Scientist: The target is a peptidoglycan binding-like domain-containing protein from Pseudomonadota, and the starting design is an 88-residue minibinder.

Target sequence: MALKARLFAGDQKLEAALVSDPAHIVRGAAGEHVRKIQIALVRLDGAAIKDDGIFGPRTEAAVLAFKRKRDIVNRSYQSQADGIVGKMTMAALDQEMTVLESDTRITVEGSLCRFATTPIPNFRS

Starting binder: SIPAWLDAIMDSFDKKMDELEKAKASLTKKMVRKVFKEMKKEFRKNKPKMSKNAKEELKGYFYILADYANRVDKKLSLEILKKVADGV

Structure prediction before any mutation:
Amino acid sequence: MALKARLFAGDQKLEAALVSDPAHIVRGAAGEHVRKIQIALVRLDGAAIKDDGIFGPRTEAAVLAFKRKRDIVNRSYQSQADGIVGKMTMAALDQEMTVLESDTRITVEGSLCRFATTPIPNFRS
Amino acid sequence: SIPAWLDAIMDSFDKKMDELEKAKASLTKKMVRKVFKEMKKEFRKNKPKMSKNAKEELKGYFYILADYANRVDKKLSLEILKKVADGV
Repeated sequence: MALKARLFAGDQKLEAALVSDPAHIVRGAAGEHVRKIQIALVRLDGAAIKDDGIFGPRTEAAVLAFKRKRDIVNRSYQSQADGIVGKMTMAALDQEMTVLESDTRITVEGSLCRFATTPIPNFRS
Repeated sequence: SIPAWLDAIMDSFDKKMDELEKAKASLTKKMVRKVFKEMKKEFRKNKPKMSKNAKEELKGYFYILADYANRVDKKLSLEILKKVADGV
């Protein structure tokens, strides 16, 4: 299954994390794929992190918070949430980002815009 | 933007997590317990001004700490997890 959110689509490392346990994204990772995860955490949960592309303890804590709010547990790890971006977490990020991106009225050319002063045929409701 | 007081707490906790990670095989129960006491004190001092989101993100650090604890003393790990469940 390919990633659908515009933020994530086509990113090889995020696509791999969606389908492969060895491709988990963990503390110590760095790069554009990490930056995209951080952007999503800020936009979806208001995480108090920077999108600097460095998966440090702060990003790990934000991933933990994201997963706990959604009851995402690691069954192979005593059914406890951990700070790893694996298959379930990547799928949840993608699903929620896809919803967010469709909700921002994509008529603004390639930009996510959250100015919702007047409904454009109120497709949200 | 991130409030300065929250950023400062998170910077402090980041450094503590990095110090524990650098310890590797030298990690001890005493080291983890010391960090736990310090983090609890700082969390509780600032708890009245924390938003719901701030509380959840700061609790994330205690889950990370519980993972370090589990490397050296499973009982300490469970103690940390119980405190998080109680609202730290």

How does the binder sit?

Colleague: All the structures and binding effects here are computed, not measured. The binder rests mainly on helices 1 and 3. On helix 1, Asp7, Asp11 and Asp14 form salt bridges with target Arg58, while Met10 lies against that arginine and target Ala48. Helix 3 covers target Ala48, Ala61 and Leu64, and its Tyr63 and Tyr68 hydrogen-bond to target Arg68 and Arg27, respectively.

Scientist: What does M10F do to the binder?

Colleague: The predicted effect is strongly negative. Phe10 meets target Ala48 and Arg58 just as methionine does. Elsewhere, binder Ile2 loses target Ile49, and binder Asn53 trades a hydrogen bond to target Lys69 for one to the Gly46 backbone. The rigid ring may shift the binder in this setting.

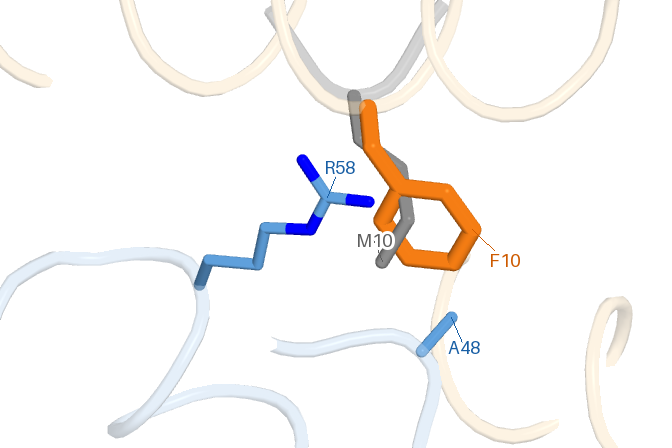
M10F beside target Ala48 and Arg58, with the old side chain in gray, the new one in orange and target residues in blue. These views use one predicted model apiece and draw its polar contacts as dashes; the discussion ignores those that don't recur across predictions.

Scientist: And D7A+Y68W?

Colleague: That mutant is predicted to bind far more weakly, with no reliable placement on the target. Alanine cannot keep Asp7's salt bridge to target Arg58, and tryptophan lacks the hydroxyl Tyr68 offers target Arg27. Either loss could be responsible.

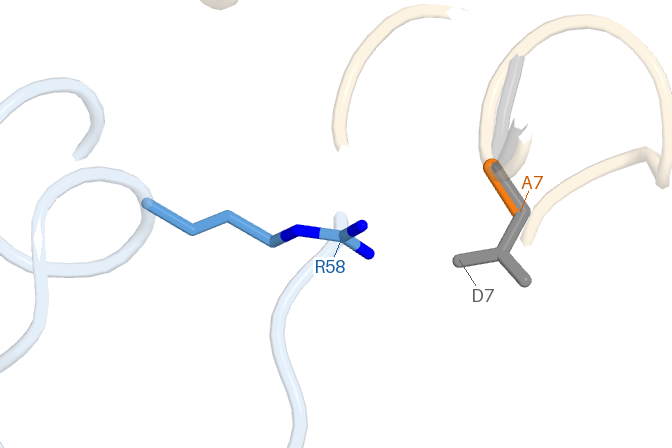
D7A near target Arg58, with the mutant laid onto the earlier design's pose.

Scientist: How about E57L, in helix 3?

Colleague: It is predicted to bind more tightly and becomes the incumbent. Glu57 lies against target Ala47 and Ala48 and hydrogen-bonds to the Ala48 backbone. Leucine gives up that bond but nestles among target Ala48, Ile49, Ala61 and Ala62. Covering this nonpolar patch seems to outweigh the loss, even with binder Asn53 also releasing target Lys69.

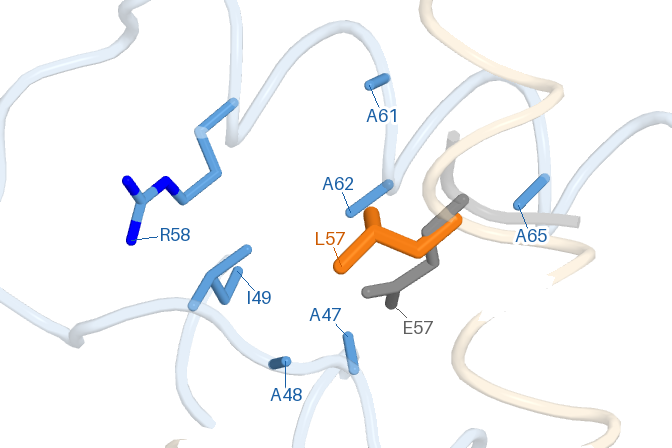
E57L among target Ala47, Ala48, Ile49, Ala61 and Ala62.

Scientist: What happens with G60N?

Colleague: The predicted effect is sharply negative, and the model cannot settle on a pose. Binder Gly60 only grazes target Ala61 and Leu64. Asparagine probably brings too much bulk and polarity into that narrow, nonpolar gap.

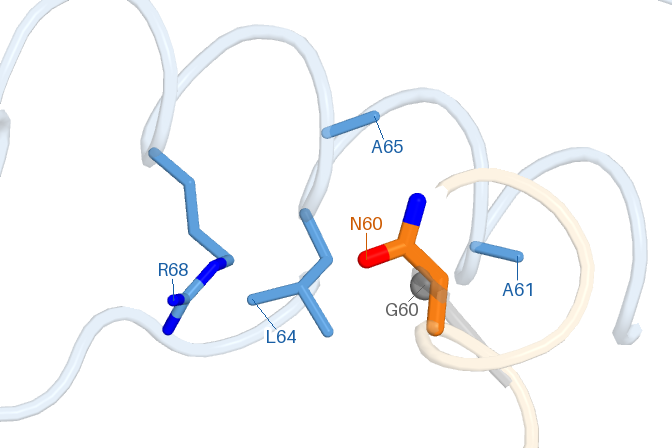
G60N facing target Ala61, Leu64, Ala65 and Arg68.

Scientist: What about D7N+E56R?

Colleague: Predicted binding is much weaker, without a dependable pose. Asn7 keeps aspartate's shape but loses the charge that pairs with target Arg58. Binder Glu56 just brushes target Ala65, but arginine there would put a positive charge near target Lys69. The two effects can't be separated.

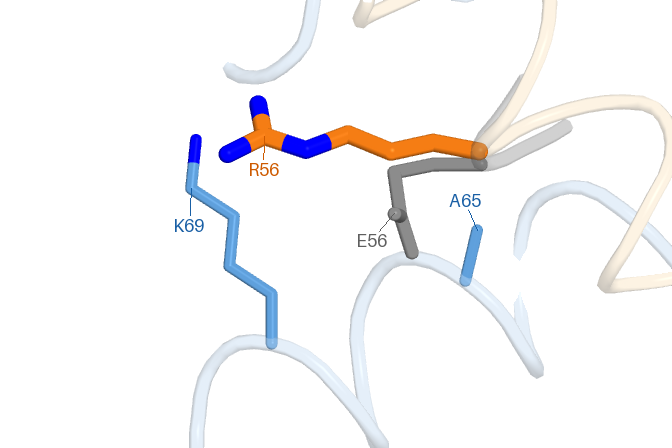
E56R near target Ala65 and Lys69, with the mutant laid onto the earlier design's pose.

Scientist: And D18N+N53P?

Colleague: The predicted effect is positive, so both mutations join Leu57 in the incumbent. Binder residue 18 skims target Arg27 and Pro57 before and after. Pro53 gives up asparagine's hydrogen bond to the target Asp45 backbone and lightly touches Asp45 and Gly46, while binder Leu81 gains contact with target Gln80. Proline might steady the start of helix 3, but the contacts don't show which mutation helps.

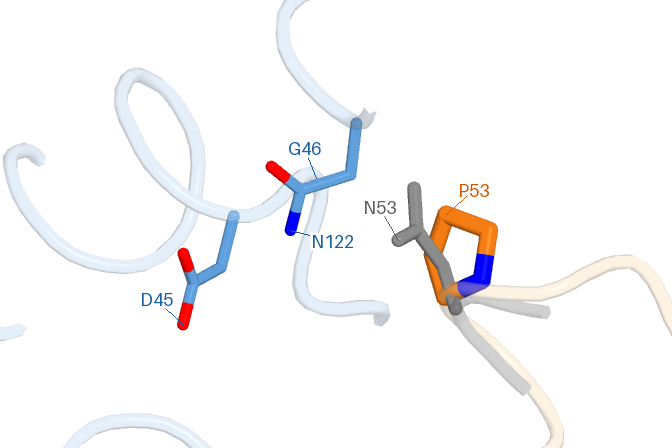
N53P beside target Asp45, Gly46 and Asn122.

Scientist: What does L57E+N70K give?

Colleague: Predicted binding is about the same, and the incumbent stays. Glu57 exchanges leucine's wider packing for its old contacts, including the hydrogen bond to the target Ala48 backbone. Lys70 loses asparagine's faint touch on target Tyr77, and binder Asp7 gains a backbone hydrogen bond with target Arg58. These changes may offset one another.

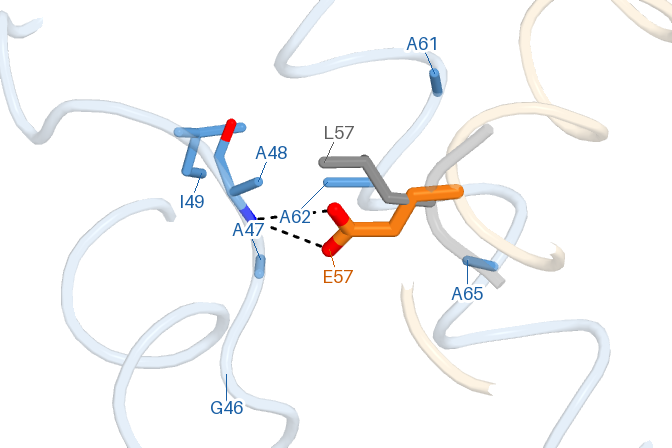
L57E among target Ala47, Ala48, Ile49, Ala61 and Ala62.

Scientist: How does M10I+N46R fare?

Colleague: It is predicted to bind far more weakly and finds no convincing position. Binder Asn46, in helix 2, has no lasting target contact, so suspicion falls on position 10. Isoleucine branches close to the backbone and may fit poorly against target Ala48 and Arg58, though the added arginine could also matter.

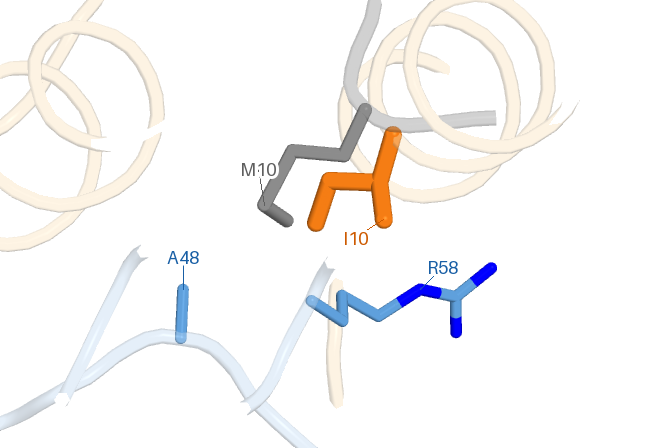
M10I beside target Ala48 and Arg58.

Scientist: And L57Y on its own?

Colleague: The predicted effect is heavily negative, leaving no trustworthy pose. Leucine fits among target Ala48, Ile49, Ala61 and Ala62, and glutamate is tolerated there too. Tyrosine's long, rigid ring is probably too large for the site.

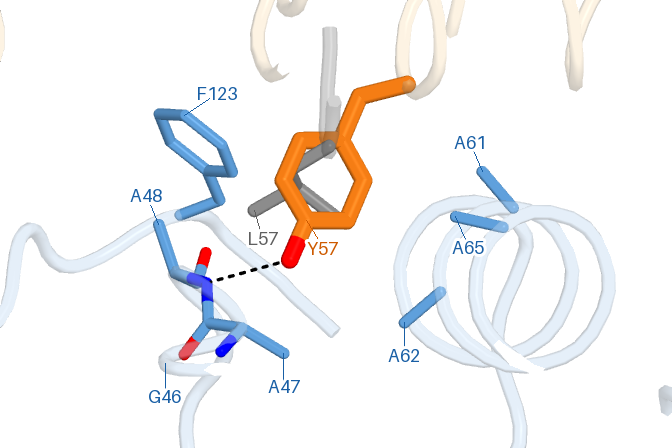
L57Y near target Gly46, Ala47, Ala48, Ala61, Ala62, Ala65 and Phe123.

Scientist: What about N18E+Y63N?

Colleague: Much weaker binding is predicted, with the placement uncertain. Binder Tyr63 leans on target Leu64 and Arg68 and hydrogen-bonds to that arginine, and asparagine is probably too short to do the same. That seems the likelier cause, since Asn18 hardly reaches target Arg27 and Pro57, but neither mutation is isolated.

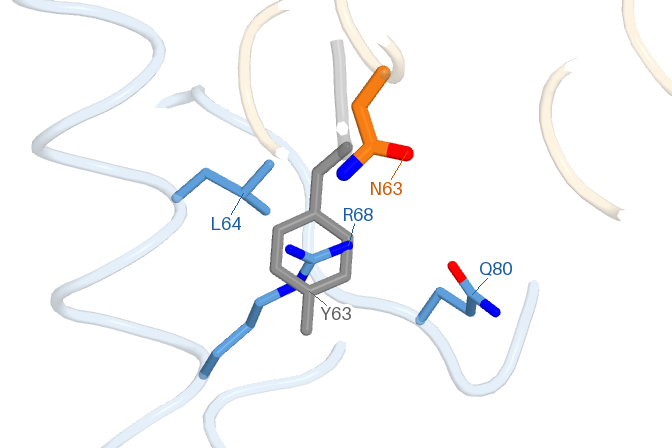
Y63N near target Leu64, Arg68 and Gln80.

Scientist: And M10V+D14T, both in helix 1?

Colleague: The predicted effect is strongly negative, and no clear pose emerges. Valine has less reach than methionine toward target Ala48 and Arg58, while threonine cannot make Asp14's salt bridge to Arg58. Both new residues are also beta-branched, which tends to destabilize a helix.

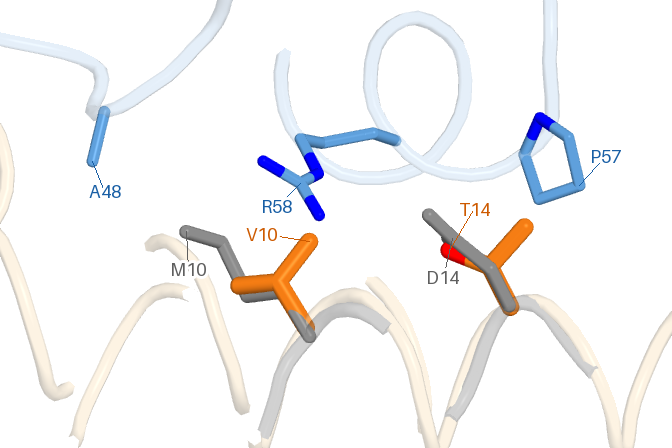
M10V+D14T near target Ala48, Pro57 and Arg58, with the mutant laid onto the earlier design's pose.

Scientist: What if two original residues return, with P53N+L57E?

Colleague: The predicted effect is neutral, so the incumbent holds. Asn53 hydrogen-bonds to target Lys69 and the Asp45 backbone, Glu57 bonds to the target Ala48 backbone, and binder Asp7 gains a backbone hydrogen bond with target Arg58. This polar arrangement seems about as good as proline and leucine. Only Asn18 distinguishes this mutant from the start, which hints that it contributes despite its scant contacts.

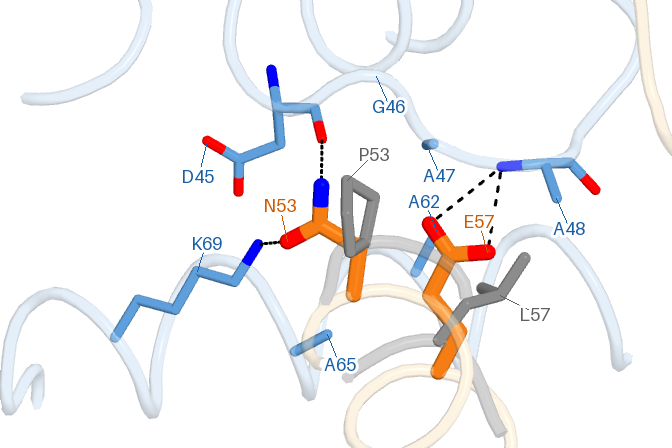
P53N+L57E beside target Asp45, Gly46, Ala47, Ala48 and Lys69.

Scientist: How about P53Y+I64K?

Colleague: That mutant is predicted to bind much more weakly and has no credible pose. Binder Ile64 sits against target Pro57, Glu60, Ala61 and Leu64, so lysine would put a charge on a largely nonpolar surface, despite the nearby glutamate. Tyr53 could also crowd target Asp45 and Gly46.

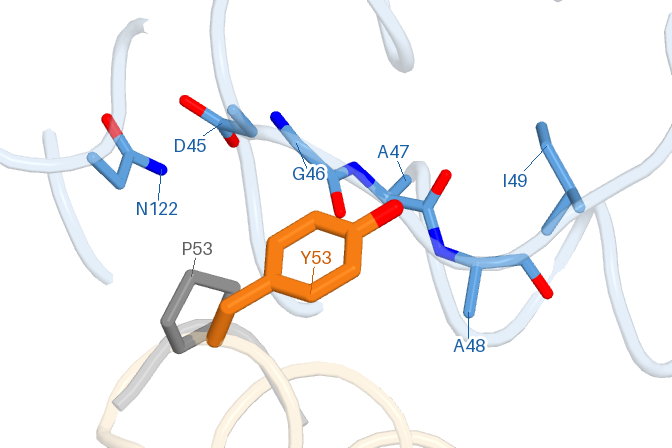
P53Y near target Asp45, Gly46, Ala47 and Ala48, with the mutant laid onto the earlier design's pose.

Scientist: What does M10F+G60A do?

Colleague: It is predicted to bind more tightly, and the incumbent takes on both mutations. Ala60 rests on target Ala61, Leu64 and Ala65, apparently filling a gap that glycine leaves. Phe10 keeps methionine's partners, target Ala48 and Arg58. Binder Asp7 gains a salt bridge to target Lys50, and binder Asp14 now packs against target Pro57 and Arg58, while binder Tyr61 loses Pro57.

Phe10 alone is strongly unfavorable in the starting design, so Ala60 is the tempting explanation. But Ala60 is not tested alone, and three other positions have also changed since the start.

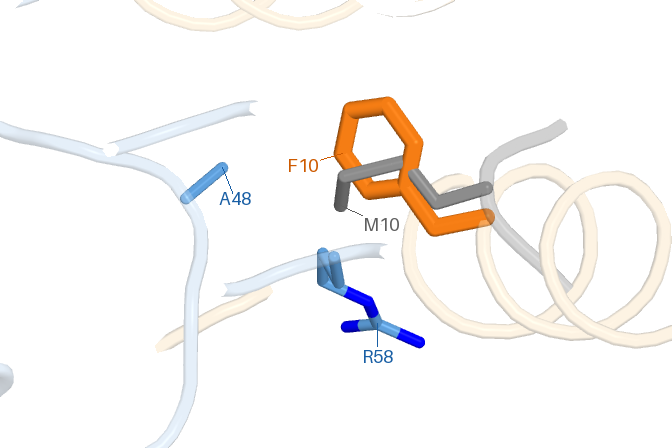
M10F against target Ala48 and Arg58.

Scientist: And S51N+K83A?

Colleague: Predicted binding is essentially unchanged, and neither is kept. Binder position 51 lies in a loop and position 83 in helix 4. Neither has a persistent target contact before or after.

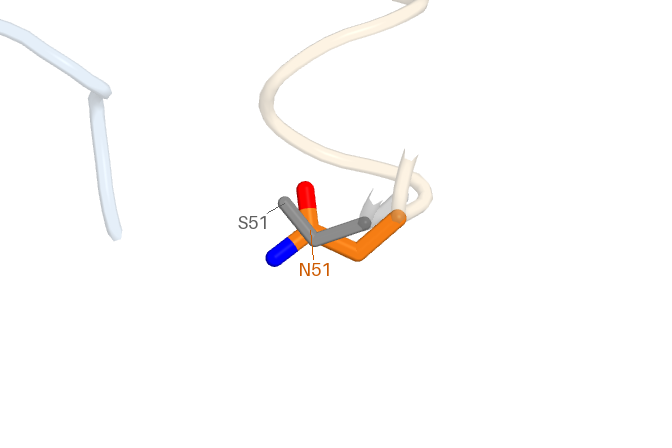
S51N, with no target residue close enough to draw.

Scientist: What about L57F+Y61F?

Colleague: The predicted effect is severely negative, with no well-defined pose. Phe57 may crowd the patch of target Ala48, Arg58, Ala61 and Ala62, as tyrosine seems to. Binder Tyr61 lies on target Arg58 and Ala61, and removing its hydroxyl is the smaller change, though it can't be cleared of blame.

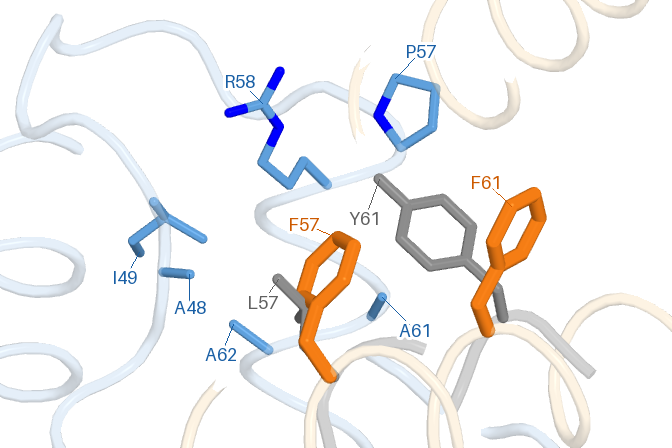
L57F+Y61F near target Ala48, Arg58, Ala61 and Ala62, with the mutant laid onto the earlier design's pose.

Scientist: How does V84A compare?

Colleague: It makes little predicted difference, so the incumbent stands. Neither valine nor alanine at this helix 4 position holds a target contact. Binder Glu56 gains a salt bridge to target Lys69, while binder Phe10 slips off target Ala48.

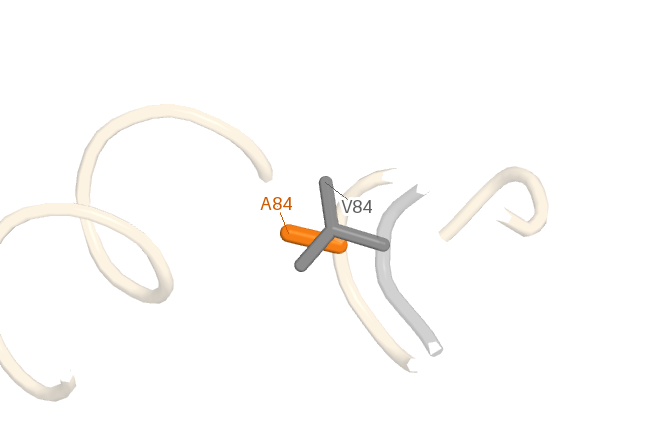
V84A, with no target residue close enough to draw.

Scientist: And K59L?

Colleague: The predicted effect is neutral, and it isn't carried forward. Although in helix 3, binder position 59 has no stable target contact as lysine or leucine. The salt bridge from binder Glu56 to target Lys69 appears again, without evident benefit.

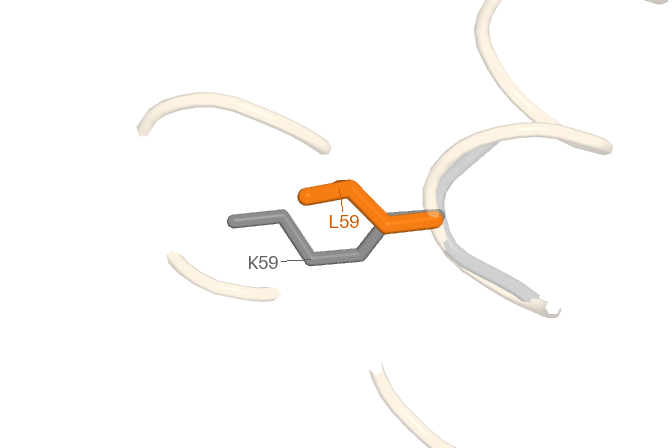
K59L, with no target residue close enough to draw.

Scientist: Which design is best overall?

Colleague: The one carrying M10F+D18N+N53P+L57L's parent substitution, E57L, and G60A, five mutations in all. It is predicted to bind far more tightly than the start, and its interface is modelled with confidence.

Final binder: SIPAWLDAIFDSFDKKMNELEKAKASLTKKMVRKVFKEMKKEFRKNKPKMSKPAKELLKAYFYILADYANRVDKKLSLEILKKVADGV

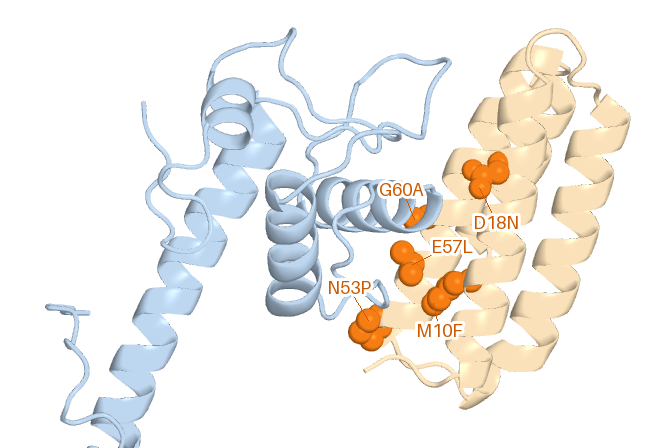
The whole final complex, with the target in pale blue, the binder in pale orange and side chains that differ from the start as orange spheres.

Scientist: So what does this target want from a binder?

Colleague: The predictions favor acidic residues at binder positions 7, 11 and 14 around target Arg58, with Asp7 also reaching target Lys50. Beside them, position 10 suits methionine or, in the final setting, phenylalanine.

Along helix 3, they favor closely fitted nonpolar side chains over the target's alanine-rich patch: leucine at 57, alanine at 60 and isoleucine at 64, alongside Tyr61. Glutamate is a workable alternative at 57, and position 53 accepts proline or asparagine. At the edge, binder Tyr63 and Tyr68 hydrogen-bond to target Arg68 and Arg27, and binder Asp67 to target Ser79 and the Gln80 backbone.

The clearest things to avoid are tyrosine at 57 and asparagine at 60. Paired mutations also caution against removing the acids at 7 or 14, beta-branching at 10, phenylalanine at 57, replacing Tyr63 or Tyr68, and lysine at 64. The changes tried at positions 51, 59, 83 and 84, which stay clear of the target, bring little predicted gain or loss.